# Mutating a nanobody against a viral tail protein

The target is a tail protein from a viral metagenome, possibly just one domain of it.

Target sequence: MSIRVLLGGGAAAVAARWQEDEFTAMLAQTVFTLSFTPLDLDTVTVRVNGVLYDDVADWTVLATTLTWLDTPFALAAGDSVIARYIR

Starting nanobody, numbered sequentially along the chain: EVQLVESGGGLVQAGGSLRLSCAASGSISSALAVGWYRQAPGKQRVVVASIKVGDRIKYSNSVKGRFTISRDNAKNTVYLQMNSLKPEDTAVYYCWLVTPSVEKYWGQGTQVTVSS

Backbone model:
């Protein structure tokens, strides 16, 4: 699904798109590199094994770096981490 | 190792305000996250507010519009201004910090009691 964003009259159209990055965690992994810098950090969602975790205390993103803060638990090897965001 | 010491708790009537402070023995400006959790008697700790890397501030839904988190990096101190307090805000409030190496630290806590 693509969302088109117009950047004003006369400029080339820039299409925003949903991105989904899927990772399989190594034991106690905390750092994951996103494929793109999110366009708006407030649209980022992070799921671990299908369960949504909050951006208050569970994870953070700066540029392309997603960091799992281990506040709820440390990741186990094989845990599914899915980041979904607009790029 | 980082030591965290909370202060500013107490007894307050519903609708009142308190300001919590958290003094850190190390730099808070380099932390991945600093913030506050609270734990009511017989309950698990729940998140209240955080300041994350990139100066991103986040609040739990239960405190948005009533609580304000801030920090003074020169004093290595994190604050929580709590306004419009309700009896359900009664808890021990803990300061917490996550280092760049994802090491987690918690303070001893400060009691906040809100009476009706």
């Amino acid at each position: 699904m693509s969302i088109r964003v117009l950047l004003g009259g006369g400029a080339a159209a820039v299409a925003a798109r949903w991105q989904e990055d899927e990772f399989t965690a190594m034991l106690a992994q905390t750092v994951f590199t996103l494929s793109f810098t999110p366009l708006d950090l407030d649209t980022v969602t992070v799921r671990v094994n299908g369960v949504l975790y909050d951006d208050v205390a569970d994870w953070t993103v700066l540029a392309t770096t997603l960091t799992w803060l281990d506040t709820p638990f440390a990741l186990a090897a094989g845990d599914s981490v899915i980041a979904r965001y607009i790029r | 190792e980082v030591q965290l010491v909370e202060s500013g708790g107490g007894l307050v009537q519903a609708g009142g305000s308190l300001r919590l402070s958290c003094a850190a023995s190390g730099s808070i400006s380099s932390a991945l996250a600093v913030g506050w959790y609270r734990q009511a008697p017989g309950k698990q700790r729940v998140v209240v507010a955080s300041i994350k890397v990139g100066d991103r501030i986040k609040y739990s839904n239960s405190v948005k519009g009533r609580f304000t988190i801030s920090r003074d990096n020169a004093k290595n101190t994190v604050y929580l201004q709590m306004n419009s307090l309700k009896p359900e805000d009664t808890a021990v409030y803990y300061c917490w910090l996550v280092t760049p190496s994802v090491e987690k630290y918690w303070g001893q806590g400060t009691q906040v009691t809100v009476s009706s």

All structures and effects on binding below are a model's predictions, and none was measured.

## Trial 1: R56->L and K58->I

The predicted verdict on R56->L with K58->I, both in the binder's CDR2, was strongly detrimental. In the starting design, R56 had rested against target L41 and formed a salt bridge with D42, while K58 had paired with target D42 and D55 and lain against V56. The mutant could not be placed reliably on the target. Removing positive charge opposite these aspartates was a likely cause, though the two mutations could not be judged separately.

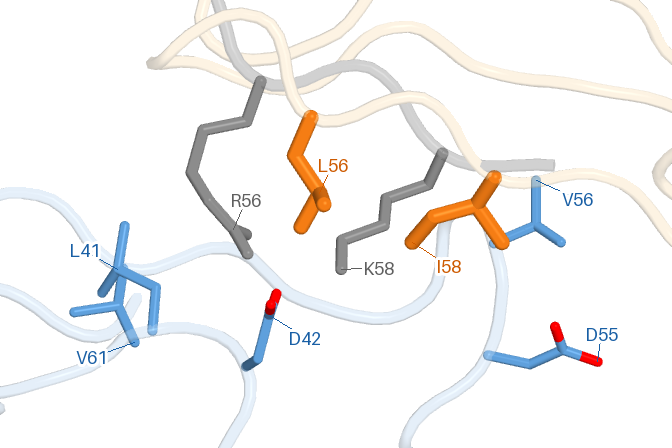
Binder R56->L and K58->I near target L41, D42, D55 and V56, with old side chains in gray, new ones in orange and target residues in blue. Only one of the repeated predictions is pictured each time, with dashes for its possible hydrogen bonds; a bond that most other predictions lack is treated as absent in the text.

## Trial 2: L32->V and R56->L

Combining L32->V in CDR1 with R56->L sharply reduced predicted affinity for the target. Binder L32 had sat against target L69, a contact that the shorter valine might struggle to reach. Leucine at 56 again had no charge to offer target D42. No dependable binding mode emerged even with K58 intact, but either mutation could have been responsible.

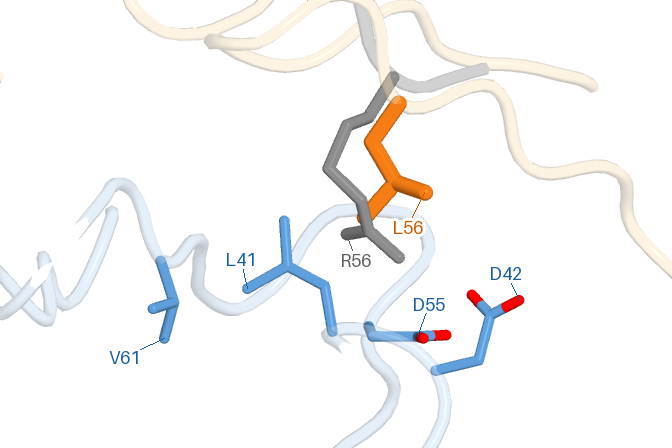
Binder R56->L beside target L41, D42 and D55.

## Trial 3: S50->M

Per the model, S50->M in CDR2 probably enhanced recognition of the target. The serine had touched target V56 and hydrogen-bonded to its backbone. Methionine gave up that bond and only grazed V56 and A57.

Other contacts shifted. Binder K52 now leaned on target V56, binder V98 met target L69, and binder K104 hydrogen-bonded to the L69 backbone, while binder W96 eased off target A57. The benefit may have come from this resettling, or from a flexible, nonpolar side chain suiting its nonpolar neighbours. M50 was carried forward.

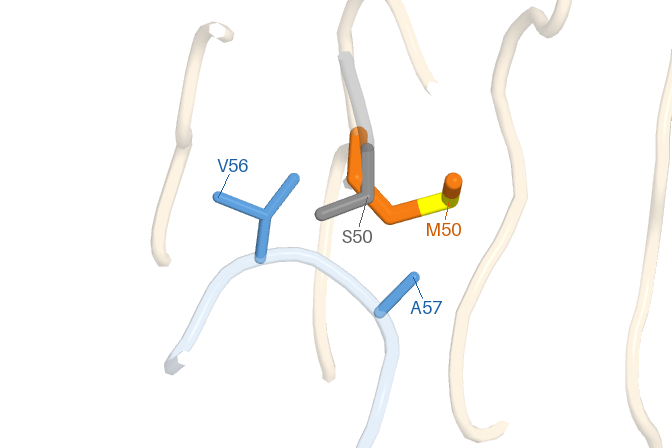
Binder S50->M beside target V56 and A57.

## Trial 4: V102->I

With V102->I in CDR3, predicted affinity was neither gained nor lost relative to the best design so far. Isoleucine sat against the same target loop residues as valine had: T30, L69 and D70. Elsewhere, binder K52 lost its contact with target V56. The extra carbon seemed to fit without adding anything useful, and valine stayed.

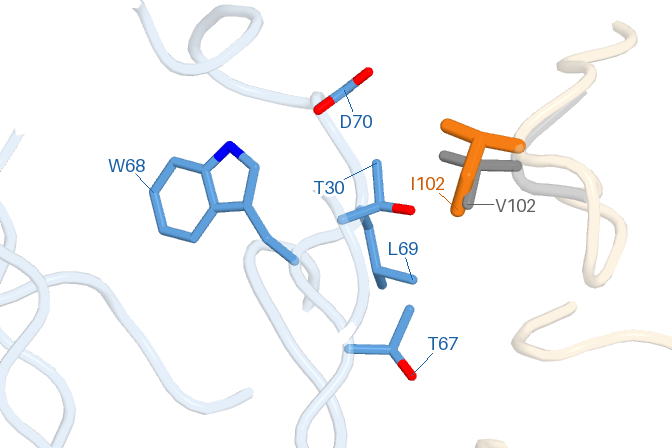
Binder V102->I among target T30, L69 and D70.

## Trial 5: K52->R

Per the model, K52->R in CDR2 probably lowered affinity a great deal. The lysine had hydrogen-bonded to the backbone of target D55 and W59, formed a salt bridge with D55, and lain along V56 and T60. With arginine, the model found no convincing complex.

Since the charge was conserved, shape was the likelier problem. Lysine's compact amino group can sit between nearby backbone carbonyls, where arginine's broad, flat guanidinium may not fit.

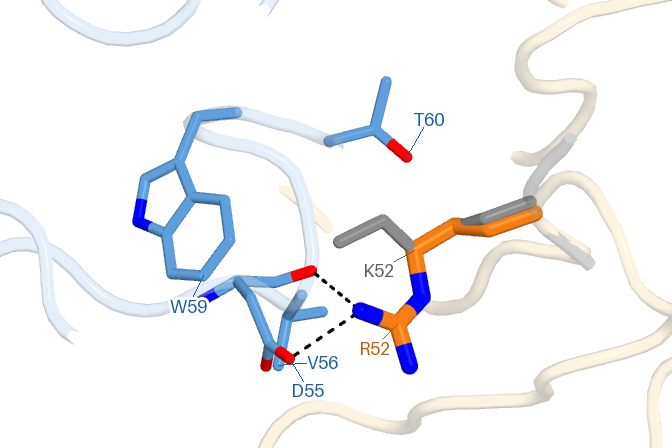
Binder K52->R near target D55, V56, W59 and T60.

## Trial 6: G54->N

The G54->N variant, also in CDR2, came out as detrimental in the prediction. Both glycine and asparagine merely brushed target L62, so the contacts did not explain the drop. Glycine may allow a loop conformation that is harder to adopt with a side chain. G54 was retained.

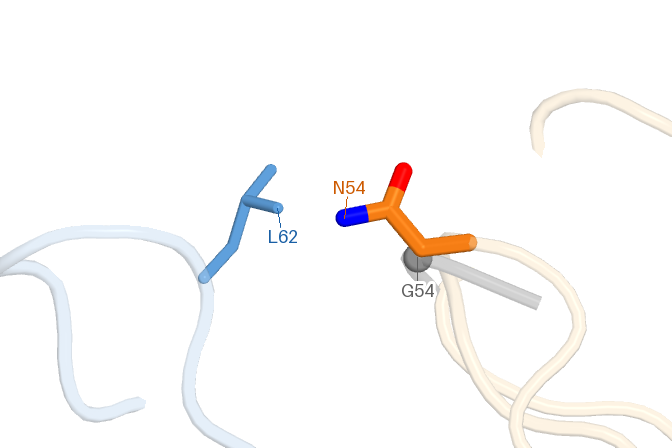
Binder G54->N beside target L62.

## Trial 7: G54->R and R56->I

Together, G54->R and R56->I greatly reduced predicted affinity. In the best design so far, binder R56 rested on target L41 and formed salt bridges with D42 and D55, while binder G54 was at the fringe of target L62. The mutant had no trustworthy placement. An arginine two positions earlier apparently could not stand in for R56, although losing the glycine may have carried its own cost.

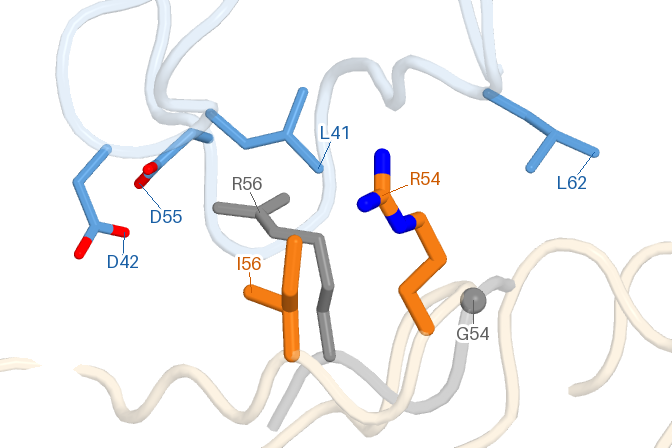
Binder G54->R and R56->I near target L41, D42, D55 and L62.

## Trial 8: W96->F

Per the model, W96->F in CDR3 probably improved recognition of the target. Tryptophan had been making only glancing contact with target A57 and T71, whereas phenylalanine settled against T71. The smaller ring may have fitted better beside this target loop.

The gain came even though binder V98 lost its contact with target L69, and binder K104 its hydrogen bond to the L69 backbone. Those contacts, which had appeared with M50, therefore looked dispensable. F96 joined M50 in the best design so far.

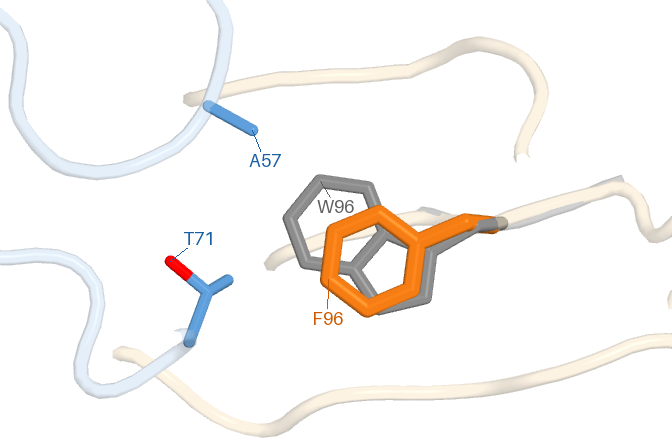
Binder W96->F near target A57 and T71.

## Trial 9: V102->I with F96 in place

On the new background, V102->I again brought no real gain or loss in predicted affinity. Isoleucine kept valine's contacts with target T30 and D70 but dropped L69. Meanwhile, binder R56 gained a hydrogen bond to the backbone of target L41, and binder L32 lost a contact with target T67. These shifts apparently balanced out or mattered little, so V102 remained.

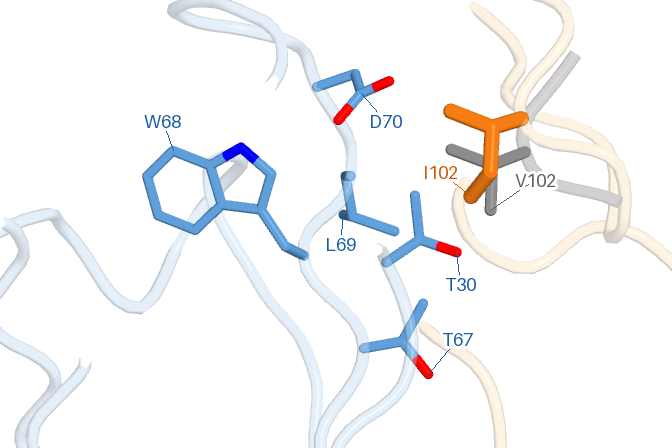
Binder V102->I, in the F96 background, near target T30, L69 and D70.

## Trial 10: A33->R and V102->Y

Per the model, A33->R in CDR1 plus V102->Y probably lowered affinity severely. Binder A33 had just skimmed target L69, and binder V102 had nestled against target T30, L69 and D70. No reliable complex was predicted for the mutant. Both replacements added considerable bulk around L69, and arginine also brought a charge near that nonpolar side chain. Crowding was plausible at either position.

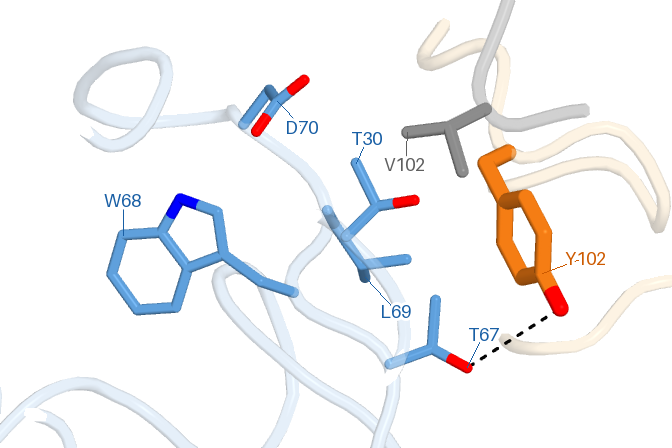
Binder V102->Y beside target T30, L69 and D70.

## Trial 11: V53->L and V102->G

The prediction for V53->L in CDR2 with V102->G was heavily unfavorable. Binder V53 had lain against T60 and L62 on a target strand, and the mutant's position on the target was left uncertain. Glycine removed the side chain that had met target T30, L69 and D70, while leucine changed the shape and reach at 53. Either could have undermined the fit.

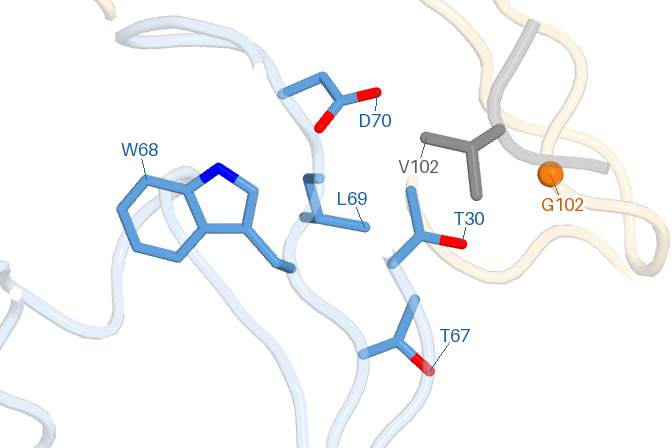
Binder V102->G beside target T30, L69 and D70.

## Trial 12: K52->N

The K52->N substitution reduced predicted affinity by a wide margin. Asparagine stayed near target D55, V56, W59 and T60 but hardly engaged them. Gone were the lysine's backbone hydrogen bonds to D55 and W59, its salt bridge with D55 and its snug contact with T60. Binder K58 also stopped lying against target D55.

Asparagine was presumably too short, and it lacked the charge. Taken with the arginine result, this suggested that the site needed lysine's reach, charge and small tip together.

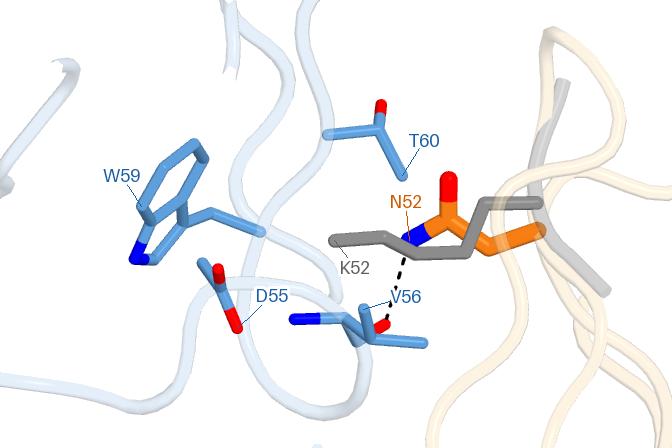
Binder K52->N near target D55, V56, W59 and T60.

## Trial 13: M50->F and V102->S

Per the model, M50->F with V102->S probably impaired recognition badly. By this stage, binder M50 sat against target V56, and binder V102 still met target T30, L69 and D70. The mutant gave no credible binding mode. A rigid ring might not fit where methionine could bend, and serine offered less nonpolar surface than valine, but the trial could not tell these effects apart.

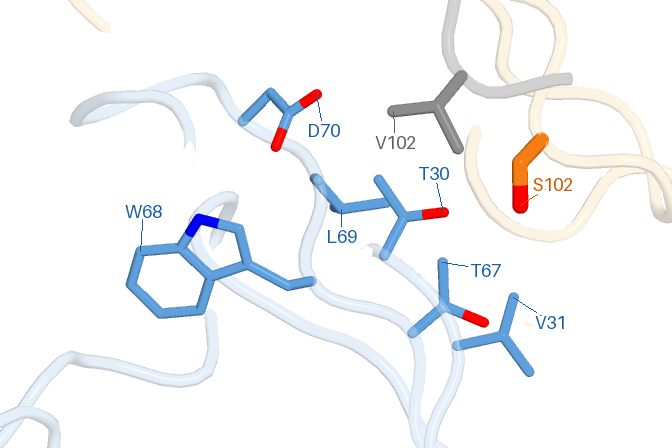
Binder V102->S beside target T30, L69 and D70.

## Trial 14: V53->I

After V53->I, predicted affinity was essentially unchanged. Isoleucine lay against target T60 and L62 just as valine had. Both side chains branch at the beta carbon, which may explain why they presented a similar surface to the target strand. The mutation was not carried forward.

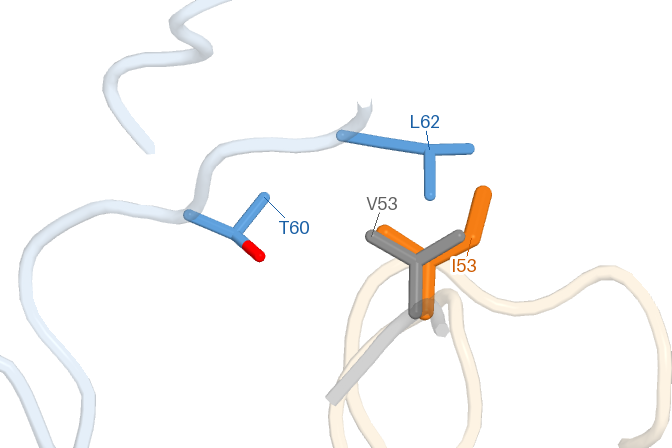
Binder V53->I against target T60 and L62.

## Trial 15: R56->K

Per the model, R56->K probably lowered affinity for the target. Lysine preserved the contact with target L41 and the salt bridge with D42, but lost the salt bridge with D55. Arginine's longer reach and wider charged group seemed to let it span both aspartates, so R56 stayed. The preference was the reverse of that at binder position 52, a reminder that lysine and arginine are not interchangeable.

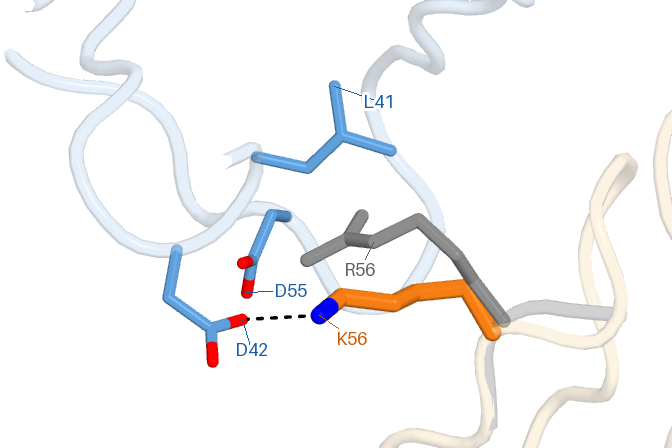
Binder R56->K near target L41, D42 and D55.

## Trial 16: R56->F

The predicted verdict on R56->F was detrimental. Phenylalanine still rested on L41 in the target's helix but could form no salt bridge with D42 or D55. Nonpolar contact alone apparently did not make up for the charge pairing. Still, the complex held together in the model, so the position did not strictly require a charge for the binder to dock.

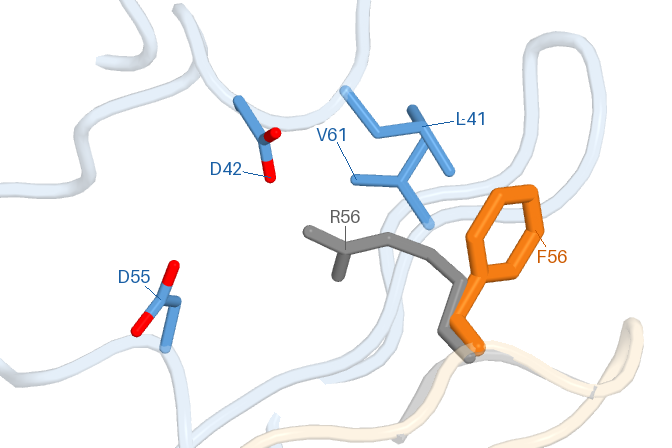
Binder R56->F near target L41, D42 and D55.

## Trial 17: K52->S and R56->Q

Pairing K52->S with R56->Q caused a large drop in predicted affinity, and the model could not settle on a complex. Serine was probably too short for the bonds that binder K52 had made to the backbone of target D55 and W59. Neither replacement could form salt bridges with the target's aspartates. The outcome agreed with the single mutations at both positions, without showing how much each contributed here.

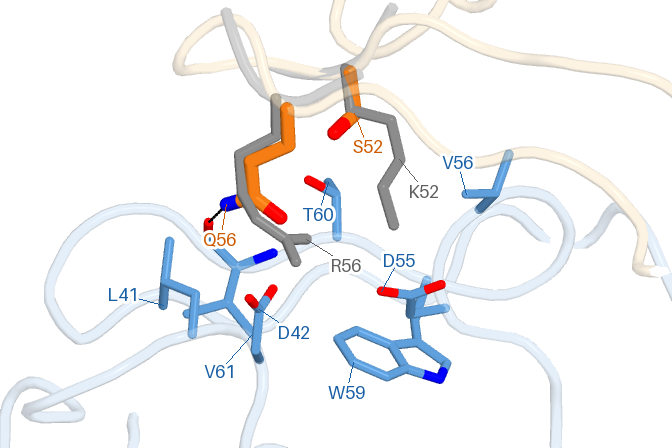
Binder K52->S and R56->Q near target L41, D42, D55, W59 and T60.

## Trial 18: V53->S and R56->F

Per the model, V53->S with R56->F probably impaired recognition of the target. Where valine had sat firmly on target T60 and L62, serine only brushed T60, V61 and L62. Phenylalanine again kept target L41 and lost the salt bridges with D42 and D55. Since R56->F had been unfavorable alone, serine's own effect was unclear, though it did not rescue the design.

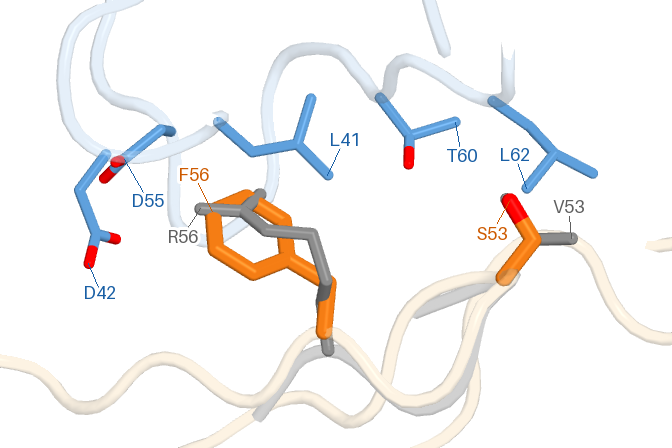
Binder V53->S and R56->F near target L41, D42, D55, T60 and L62.

## Trial 19: V53->T and T99->N

As a result of V53->T with T99->N in CDR3, predicted affinity rose. Threonine kept valine's contacts with target T60 and L62 and added a hydrogen bond to T60. It has much the same branched shape as valine, with a hydroxyl replacing one methyl, which suited a strand offering both polar and nonpolar partners.

Binder position 99 had no steady target contact before or after, and binder L32 lost its contact with target T67. The new hydrogen bond was an appealing explanation, but neither mutation was tested alone. Both were carried forward.

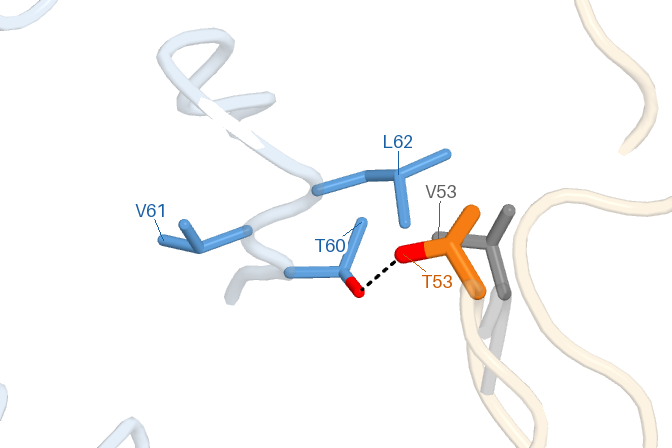
Binder V53->T beside target T60, V61 and L62.

## The resulting design

The best design overall carried S50->M, V53->T, W96->F and T99->N. It was predicted to bind far better than the starting nanobody, and the model was confident in its interface.

Final sequence: EVQLVESGGGLVQAGGSLRLSCAASGSISSALAVGWYRQAPGKQRVVVAMIKTGDRIKYSNSVKGRFTISRDNAKNTVYLQMNSLKPEDTAVYYCFLVNPSVEKYWGQGTQVTVSS

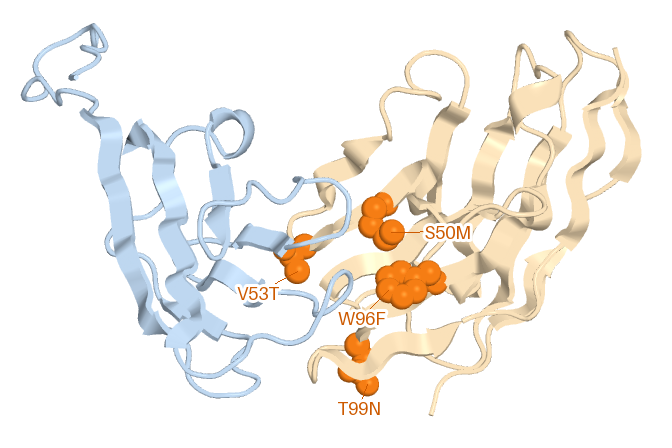
The whole final complex, with the target in pale blue, the binder in pale orange and the side chains that differ from the start as orange spheres.

## What this target wants from a binder

Above all, the predictions favored precisely placed positive charges in CDR2, facing target D42 and D55. Binder position 52 needed lysine, which reached D55 and the backbone of D55 and W59. Position 56 did best with arginine, spanning both aspartates while resting on target L41. Binder K58 paired with the same aspartates and looked worth keeping, although it was never mutated alone.

Around those charges, the model favored side chains of moderate size. On the binder, that meant methionine at 50 against target V56, phenylalanine at 96 against target T71, and valine or isoleucine at 102 by target T30 and D70. Position 53 accepted beta-branched residues against target T60 and L62, with threonine favored in combination with N99. Binder L32 on target L69, framework V47 on target V56 and A57, and binder K104 on target D70 completed the interface, though their individual importance was not established.

The predictions argued against replacing binder K52 or R56, even with the other basic residue, and against giving up G54. Bulky residues at 33, 50 or 102, very small ones at 102, and leucine at 53 appeared only in unfavorable pairs, so they remained suspect without being individually ruled out.